# Tuning a minibinder against a TPM domain protein

The starting design was an 80-residue minibinder set against a TPM domain-containing protein from Pseudomonadota.

Target sequence, possibly a single domain: MRIFLLTLFLLTPAFYAQANTELPDKSQKPIERVVLQSQTTDEVPSIDQAHSLIADYRADPVSDAGARALSKLITFAEKSDSVKVVLKMKDMPWREDDRVTVGINKFVLAAYIIGSIDSELKESSYEKARCSGMSEIISSLNKLKDRIDEVQYDIVLEDINKANNDGKCDLSGI

Starting binder: RRRVKVKLSAHAALQELSRRGNGKKARFLKMLLRALRSLRGDDDDDDEEEEEEEEDYSVELELDEDDDDPDFVFVLRRAQ

The predicted pose of the binder on its target:
Amino acid sequence: MRIFLLTLFLLTPAFYAQANTELPDKSQKPIERVVLQSQTTDEVPSIDQAHSLIADYRADPVSDAGARALSKLITFAEKSDSVKVVLKMKDMPWREDDRVTVGINKFVLAAYIIGSIDSELKESSYEKARCSGMSEIISSLNKLKDRIDEVQYDIVLEDINKANNDGKCDLSGI
Amino acid sequence: RRRVKVKLSAHAALQELSRRGNGKKARFLKMLLRALRSLRGDDDDDDEEEEEEEEDYSVELELDEDDDDPDFVFVLRRAQ
Repeated sequence: MRIFLLTLFLLTPAFYAQANTELPDKSQKPIERVVLQSQTTDEVPSIDQAHSLIADYRADPVSDAGARALSKLITFAEKSDSVKVVLKMKDMPWREDDRVTVGINKFVLAAYIIGSIDSELKESSYEKARCSGMSEIISSLNKLKDRIDEVQYDIVLEDINKANNDGKCDLSGI
Repeated sequence: RRRVKVKLSAHAALQELSRRGNGKKARFLKMLLRALRSLRGDDDDDDEEEEEEEEDYSVELELDEDDDDPDFVFVLRRAQ
């Protein structure tokens, strides 16, 4: 019986930030801490700025400028109403797997998000965003291919091929 | 087939996945949150702040009452 009440309570998000802590003496602090921690966060990029940031990322994904562009694009995806970036476990080559290092996994995730943002700015479609995300992974990895262990590179490509086993994404010519 | 989309905080989603015995998806969600934190360039490794960030994100679970392995869908959107 109590499980139903908890489930319904979670589905009524008027309390979701406030009630799901359930400890009133703690809920009063998150706002103040968030303000202090988020003071380094700039405003949400505009659509035009997002296009420029994507170009900055693509010019050199592993540069300081690329990393700054990526950080701002994550904020854009998280807070802008212009895009809805969706990550499904089955479509992500990112794995808890010792054969692919944490650094490469993060790079793959970043590239997927960038491709998804770029596609969502043009058209609201998960399938097109998925294809664009996979394409961005390949393009970005190819810019690093001399610096990445060949085994890891091959594993990521195979995972992308598995995610595209229906052939719906044209990844040729990357 | 009947599917229900439930929107939860990432913290609540981690608890629900663990309650269902879906440790693989719970670990994946946790690694995803850590990677996003790292990509933003935010915060050092502070476990207390990590738990608070789990309340900032929302996750959609696609639940099927016949399925022990619910579909995991993360919408890259932070709760206000």

The binder's second helix laid Phe28, Met31, Leu32 and Leu39 across a largely hydrophobic target surface that included Leu87, Met89, Trp94 and Leu109. Its third strand and the following loop ran alongside a target strand, with backbone hydrogen bonds from Phe74 to target Leu87 and from Leu76 to target Val85.

All structures and binding outcomes here are computed predictions, not experimental observations. Each trial was built on and compared with the best design so far, called the reference, and changes were kept only where stated.

## Trial 1: L39F and R78E

L39F with R78E left predicted binding about the same. The larger Phe39 added contacts with target Leu70, Ile74 and Lys106, and Glu78 formed a salt bridge with target Lys79. Binder Arg40 lost a hydrogen bond to target Ser71, perhaps offsetting those gains.

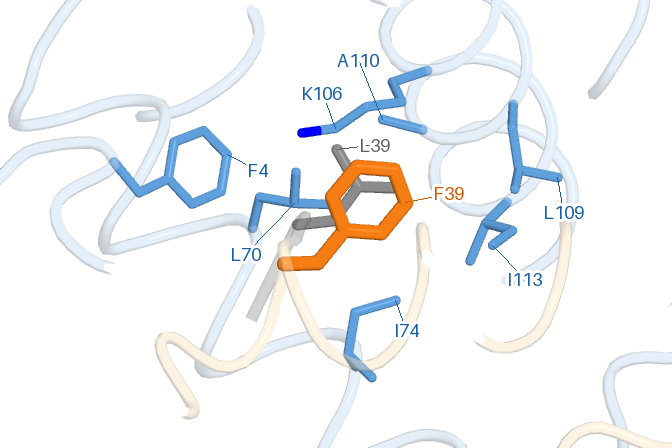
L39F near target Leu70, Ile74, Lys106 and Leu109, with the old side chain gray, the new one orange and target residues blue. Throughout, dashed lines are the polar contacts of just the one model drawn; the text goes by what most predictions agree on, which may be fewer bonds.

## Trial 2: F74I and R78D

With F74I and R78D, the design matched the reference in silico. Ile74 kept the backbone bond to target Leu87 but lost the side-chain contact. In the loop, Asp78 paired with target Lys79, yet lost its backbone bond to target Glu78 and sat near that like charge.

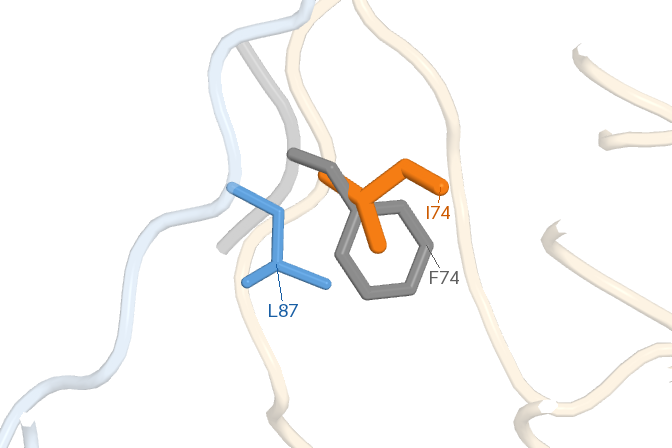
F74I beside target Leu87.

## Trial 3: Q80I

Q80I made no appreciable difference to predicted binding. Neither glutamine nor isoleucine made steady contact with the target from the binder's C-terminus, which probably explains the indifference.

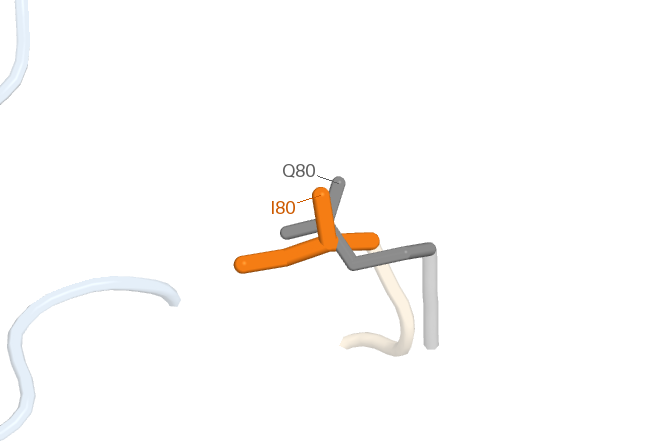
Q80I, with no target residue close enough to draw.

## Trial 4: K24M

The K24M variant was predicted to bind about as well as the reference. On the second helix, Lys24 had rested against target Met89, whereas methionine only grazed target Glu96. The original contact appeared dispensable.

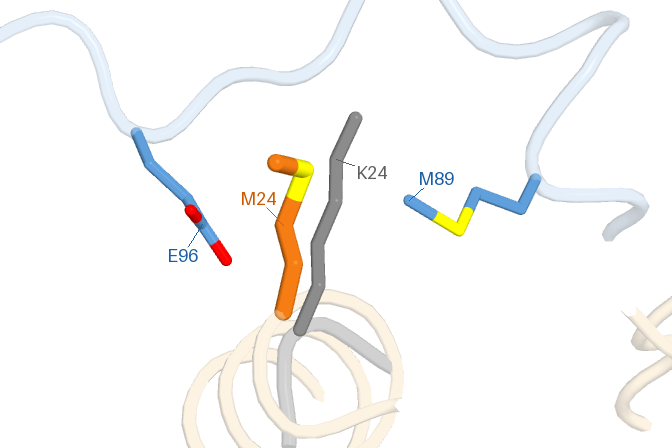
K24M with target Met89 and Glu96.

## Trial 5: K25F, S38E and R40N

Together, K25F, S38E and R40N underperformed in silico. Along the helix, Phe25 still met target Met89, and Glu38 turned a hydrogen bond with target Lys106 into a salt bridge. The shorter, neutral Asn40 gave up target Ser71 and Ile74 and replaced the salt bridge to target Glu78 with a hydrogen bond. That was a plausible cost, though it was not tested separately.

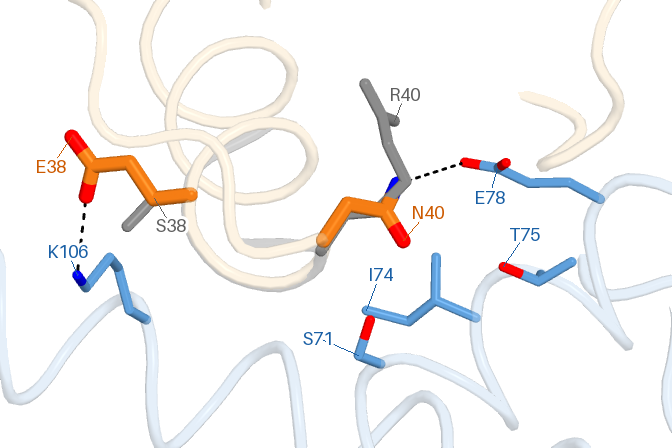
R40N and S38E with target Ser71, Ile74, Glu78 and Lys106.

## Trial 6: F74E

F74E made predicted binding far weaker. The strand residue lost both its backbone bond and its packing with target Leu87, the pose shifted, and binder Phe28 and Met31 left target Trp94. A charge was probably too costly to bury on this hydrophobic surface.

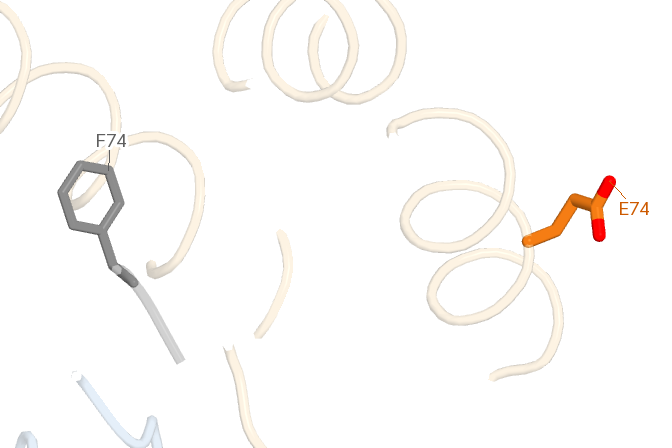
F74E, with the old binder laid onto the new pose and no target residue close enough to draw.

## Trial 7: K25W, V73I and R78Y

Combining K25W, V73I and R78Y gave a poorer predicted binder. Trp25 and Ile73 kept their respective target partners, Met89 and Lys88. Tyr78 leaned against target Lys79 and lost the backbone bond to target Glu78, but Asp78 had lost that bond without a net penalty, so the contacts offered no clear explanation.

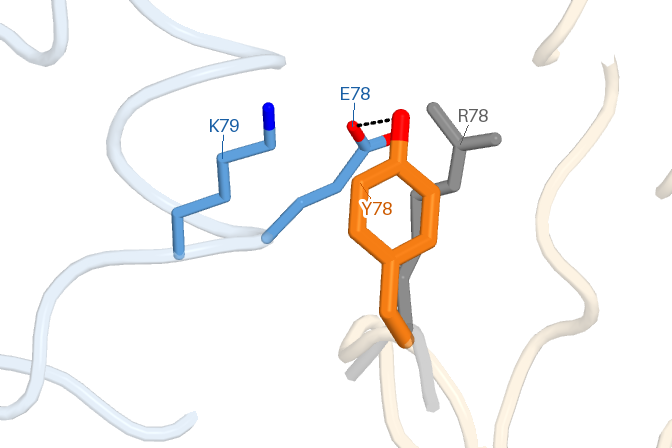
R78Y near target Glu78 and Lys79, with the old binder laid onto the new pose.

## Trial 8: R77L

The R77L design was predicted to bind worse. From the loop, Arg77 had hydrogen-bonded to the backbone of target Ser80 and Val83. Leucine, whose side chain cannot form such bonds, merely brushed target Glu78, suggesting that a useful polar anchor had gone.

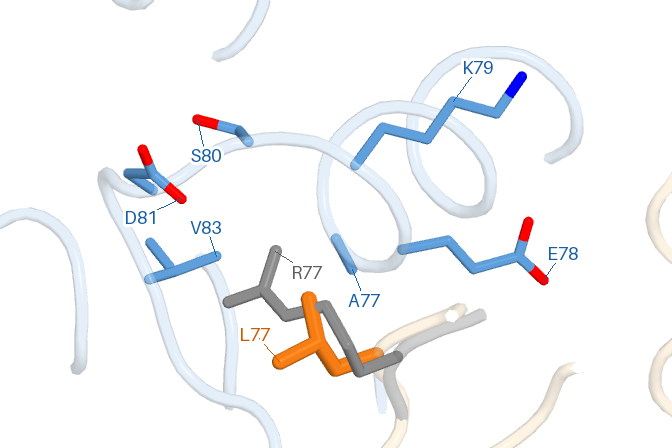
R77L with target Glu78, Ser80, Asp81 and Val83.

## Trial 9: V73T

V73T outperformed the reference in silico and was carried forward. Valine and threonine both lay against target Lys88, so the contacts did not explain the gain. Threonine retains valine's strand-friendly branching, and its hydroxyl may have better suited a charged neighbor.

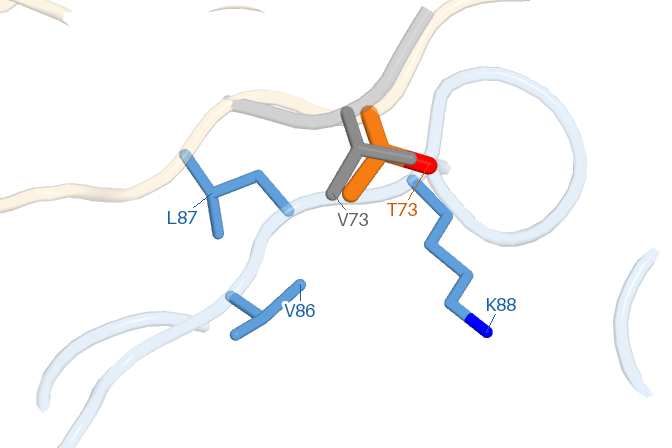
V73T beside target Val86, Leu87 and Lys88.

## Trial 10: R27W and L76F

Predicted binding was weaker with R27W and L76F. On the helix, Trp27 made fuller contact with target Glu96, while Phe76 added target Ile74 and Leu87 to leucine's partners. However, binder Arg77 lost a salt bridge to target Asp81, and Arg78 its backbone bond to target Glu78. The extra bulk may have disturbed the loop.

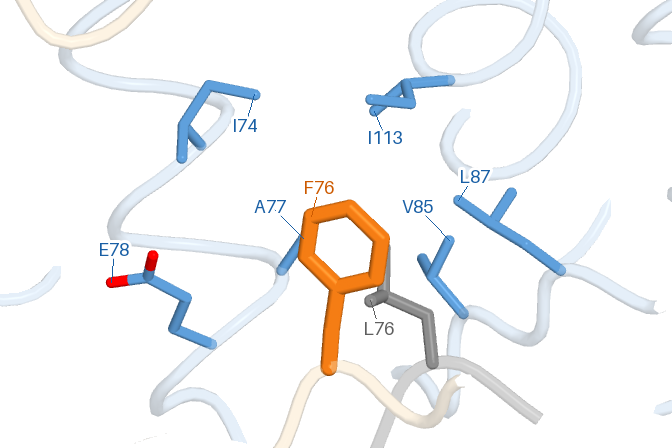
L76F among target Ile74, Ala77, Val85, Leu87 and Ile113.

## Trial 11: F28Y, L32F and Y57L

The design carrying F28Y, L32F and Y57L underperformed in silico. Both helix positions kept their target partners, but Leu57, in a loop, lacked tyrosine's hydrogen bond to target Glu78. Binder Arg77 also lost its salt bridge to target Asp81. These polar losses may have mattered, though no change was isolated.

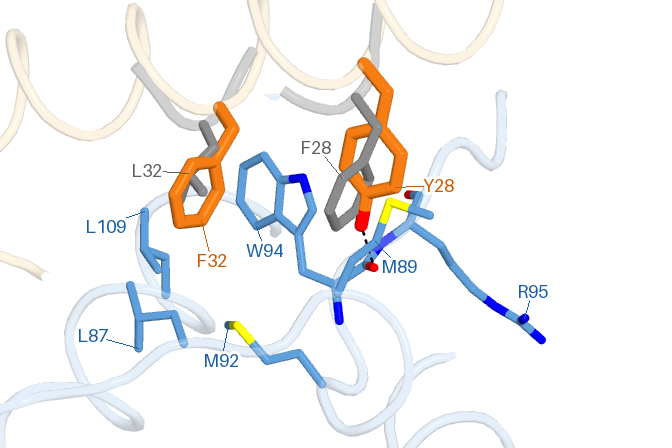
F28Y and L32F with target Leu87, Met89, Trp94 and Leu109.

## Trial 12: K25E, A35H and L39V

After K25E, A35H and L39V, predicted binding was essentially unchanged. Glu25 stayed against target Met89, and His35 exchanged contact with target Trp94 for a hydrogen bond to target Arg95. The smaller Val39 met target Lys106 instead of Leu109 and Ala110. Gains and losses along the helix may have balanced.

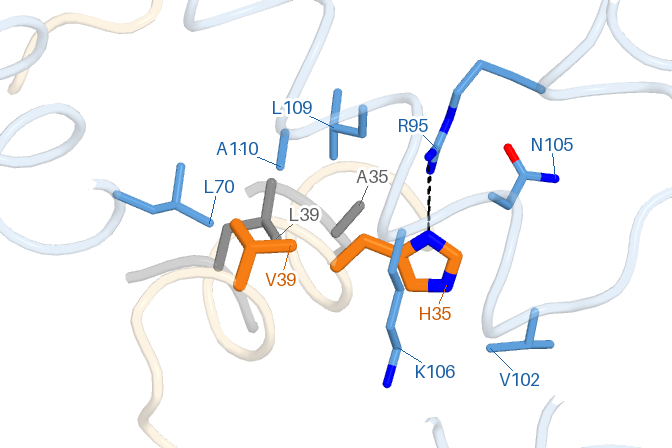
L39V and A35H with target Arg95, Lys106, Leu109 and Ala110.

## Trial 13: V4T, M31F and L32I

V4T, M31F and L32I produced a better predicted binder, which became the reference. Met31 had touched target Trp94 and Glu96; Phe31 kept the former and reached target Asn105, Lys106 and Leu109. Ile32 retained only target Leu87, and position 4, on the first strand, remained without steady target contact. The ring's broader coverage was a likely contributor, although the three changes came together.

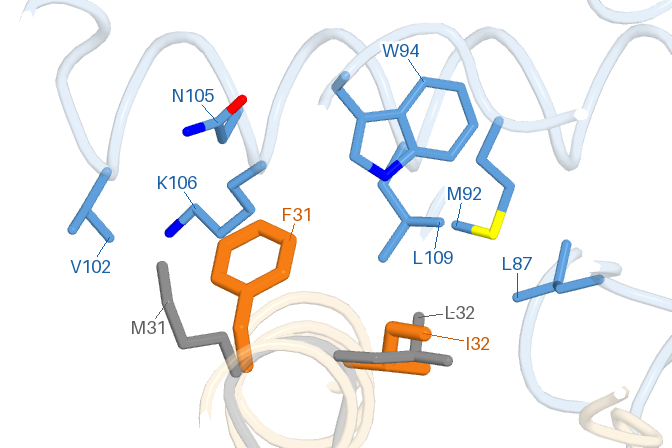
M31F and L32I with target Leu87, Trp94, Asn105, Lys106 and Leu109.

## Trial 14: T73D and F74L

Pairing T73D with F74L weakened predicted binding. Asp73 gained a salt bridge to target Lys88, and Leu74 kept both kinds of contact with target Leu87, but binder Phe72 no longer rested on target Met89. Aspartate's poor fit to strands or the missing aromatic ring could have outweighed the new charge pair.

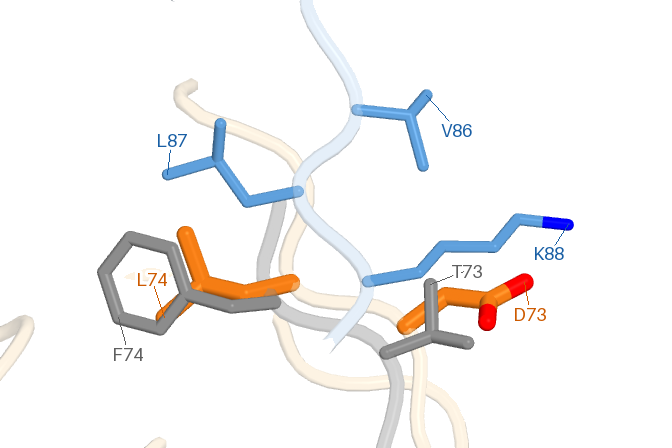
T73D and F74L beside target Val86, Leu87 and Lys88.

## Trial 15: F31I and F74Y

With F31I and F74Y, the design was predicted to bind far worse. Ile31 lost all the ring's contacts and only skimmed target Arg95. Tyr74 kept its backbone bond to target Leu87 without the side-chain packing. Loosening helix and strand at once may explain the large drop.

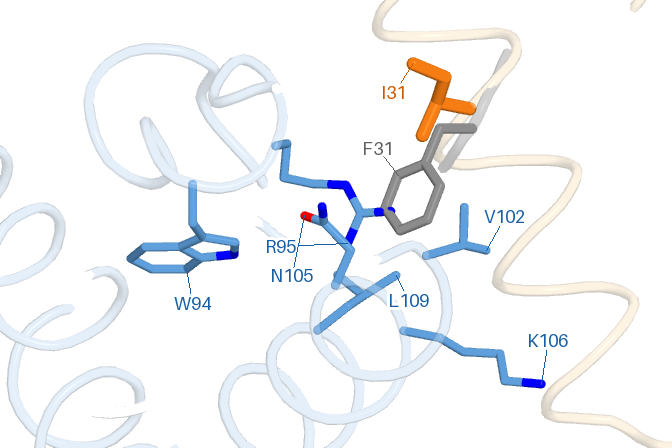
F31I with target Trp94, Arg95, Asn105, Lys106 and Leu109.

## Trial 16: L36I and L39F

L36I plus L39F strengthened predicted binding, and both were kept. Ile36 drew back from target Ile74, while Phe39 held target Ile74 and Ala110 and added Leu70, Lys106 and Leu109. L39F had brought no net gain alongside R78E, so any benefit from the ring apparently depended on the other changes present.

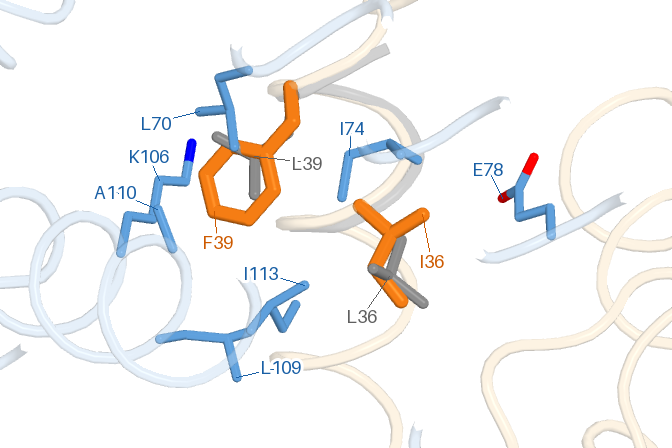
L39F and L36I with target Leu70, Ile74, Lys106, Leu109 and Ala110.

## Trial 17: S38L, F74L and R77S

S38L, F74L and R77S yielded a far poorer predicted binder. Leu38 made closer contact with target Lys106, and Leu74 still engaged target Leu87. The short Ser77 lost the bonds to the backbone of target Ser80 and Val83. That echoed R77L, though the other changes may have added to the cost.

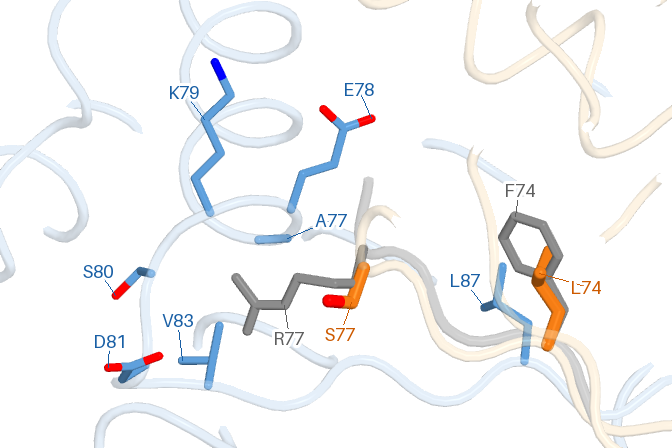
F74L and R77S with target Ser80, Asp81, Val83 and Leu87.

## The final design

The best design came from trial 16 and carried V4T, M31F, L32I, L36I, L39F and V73T. Its interface was confidently modelled, and its predicted binding was far stronger than the starting design's.

Final binder: RRRTKVKLSAHAALQELSRRGNGKKARFLKFILRAIRSFRGDDDDDDEEEEEEEEDYSVELELDEDDDDPDFTFVLRRAQ

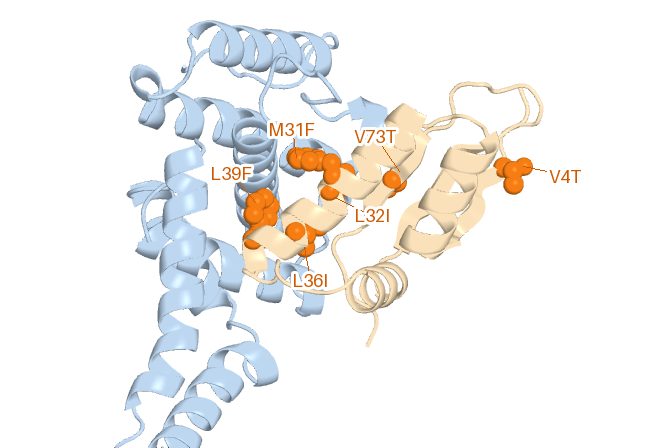
The final complex, with the target pale blue, the binder pale orange and side chains that differ from the start as orange spheres.

## What this target wants from a binder

The predictions favored a hydrophobic helix face beside a paired strand. On the helix, the best design placed Phe28 over target Met89 and Trp94, Phe31 against target Asn105, Lys106 and Leu109, and Phe39 between the target helices bearing Ile74 and Ala110.

Along the strand and loop, they favored backbone bonds from binder positions 72, 74, 76 and 78, with threonine at 73, phenylalanine at 74 and leucine at 76. Polar anchors completed the interface: Arg77 reached the target backbone, while Arg40 and Tyr57 held target Glu78.

The clearest things to avoid, judging from single changes, were a negative charge at binder position 74 and the loss of Arg77's hydrogen bonds. Binder positions 24 and 80 tolerated the changes tried, and extra contacts or salt bridges did not reliably mean stronger predicted binding.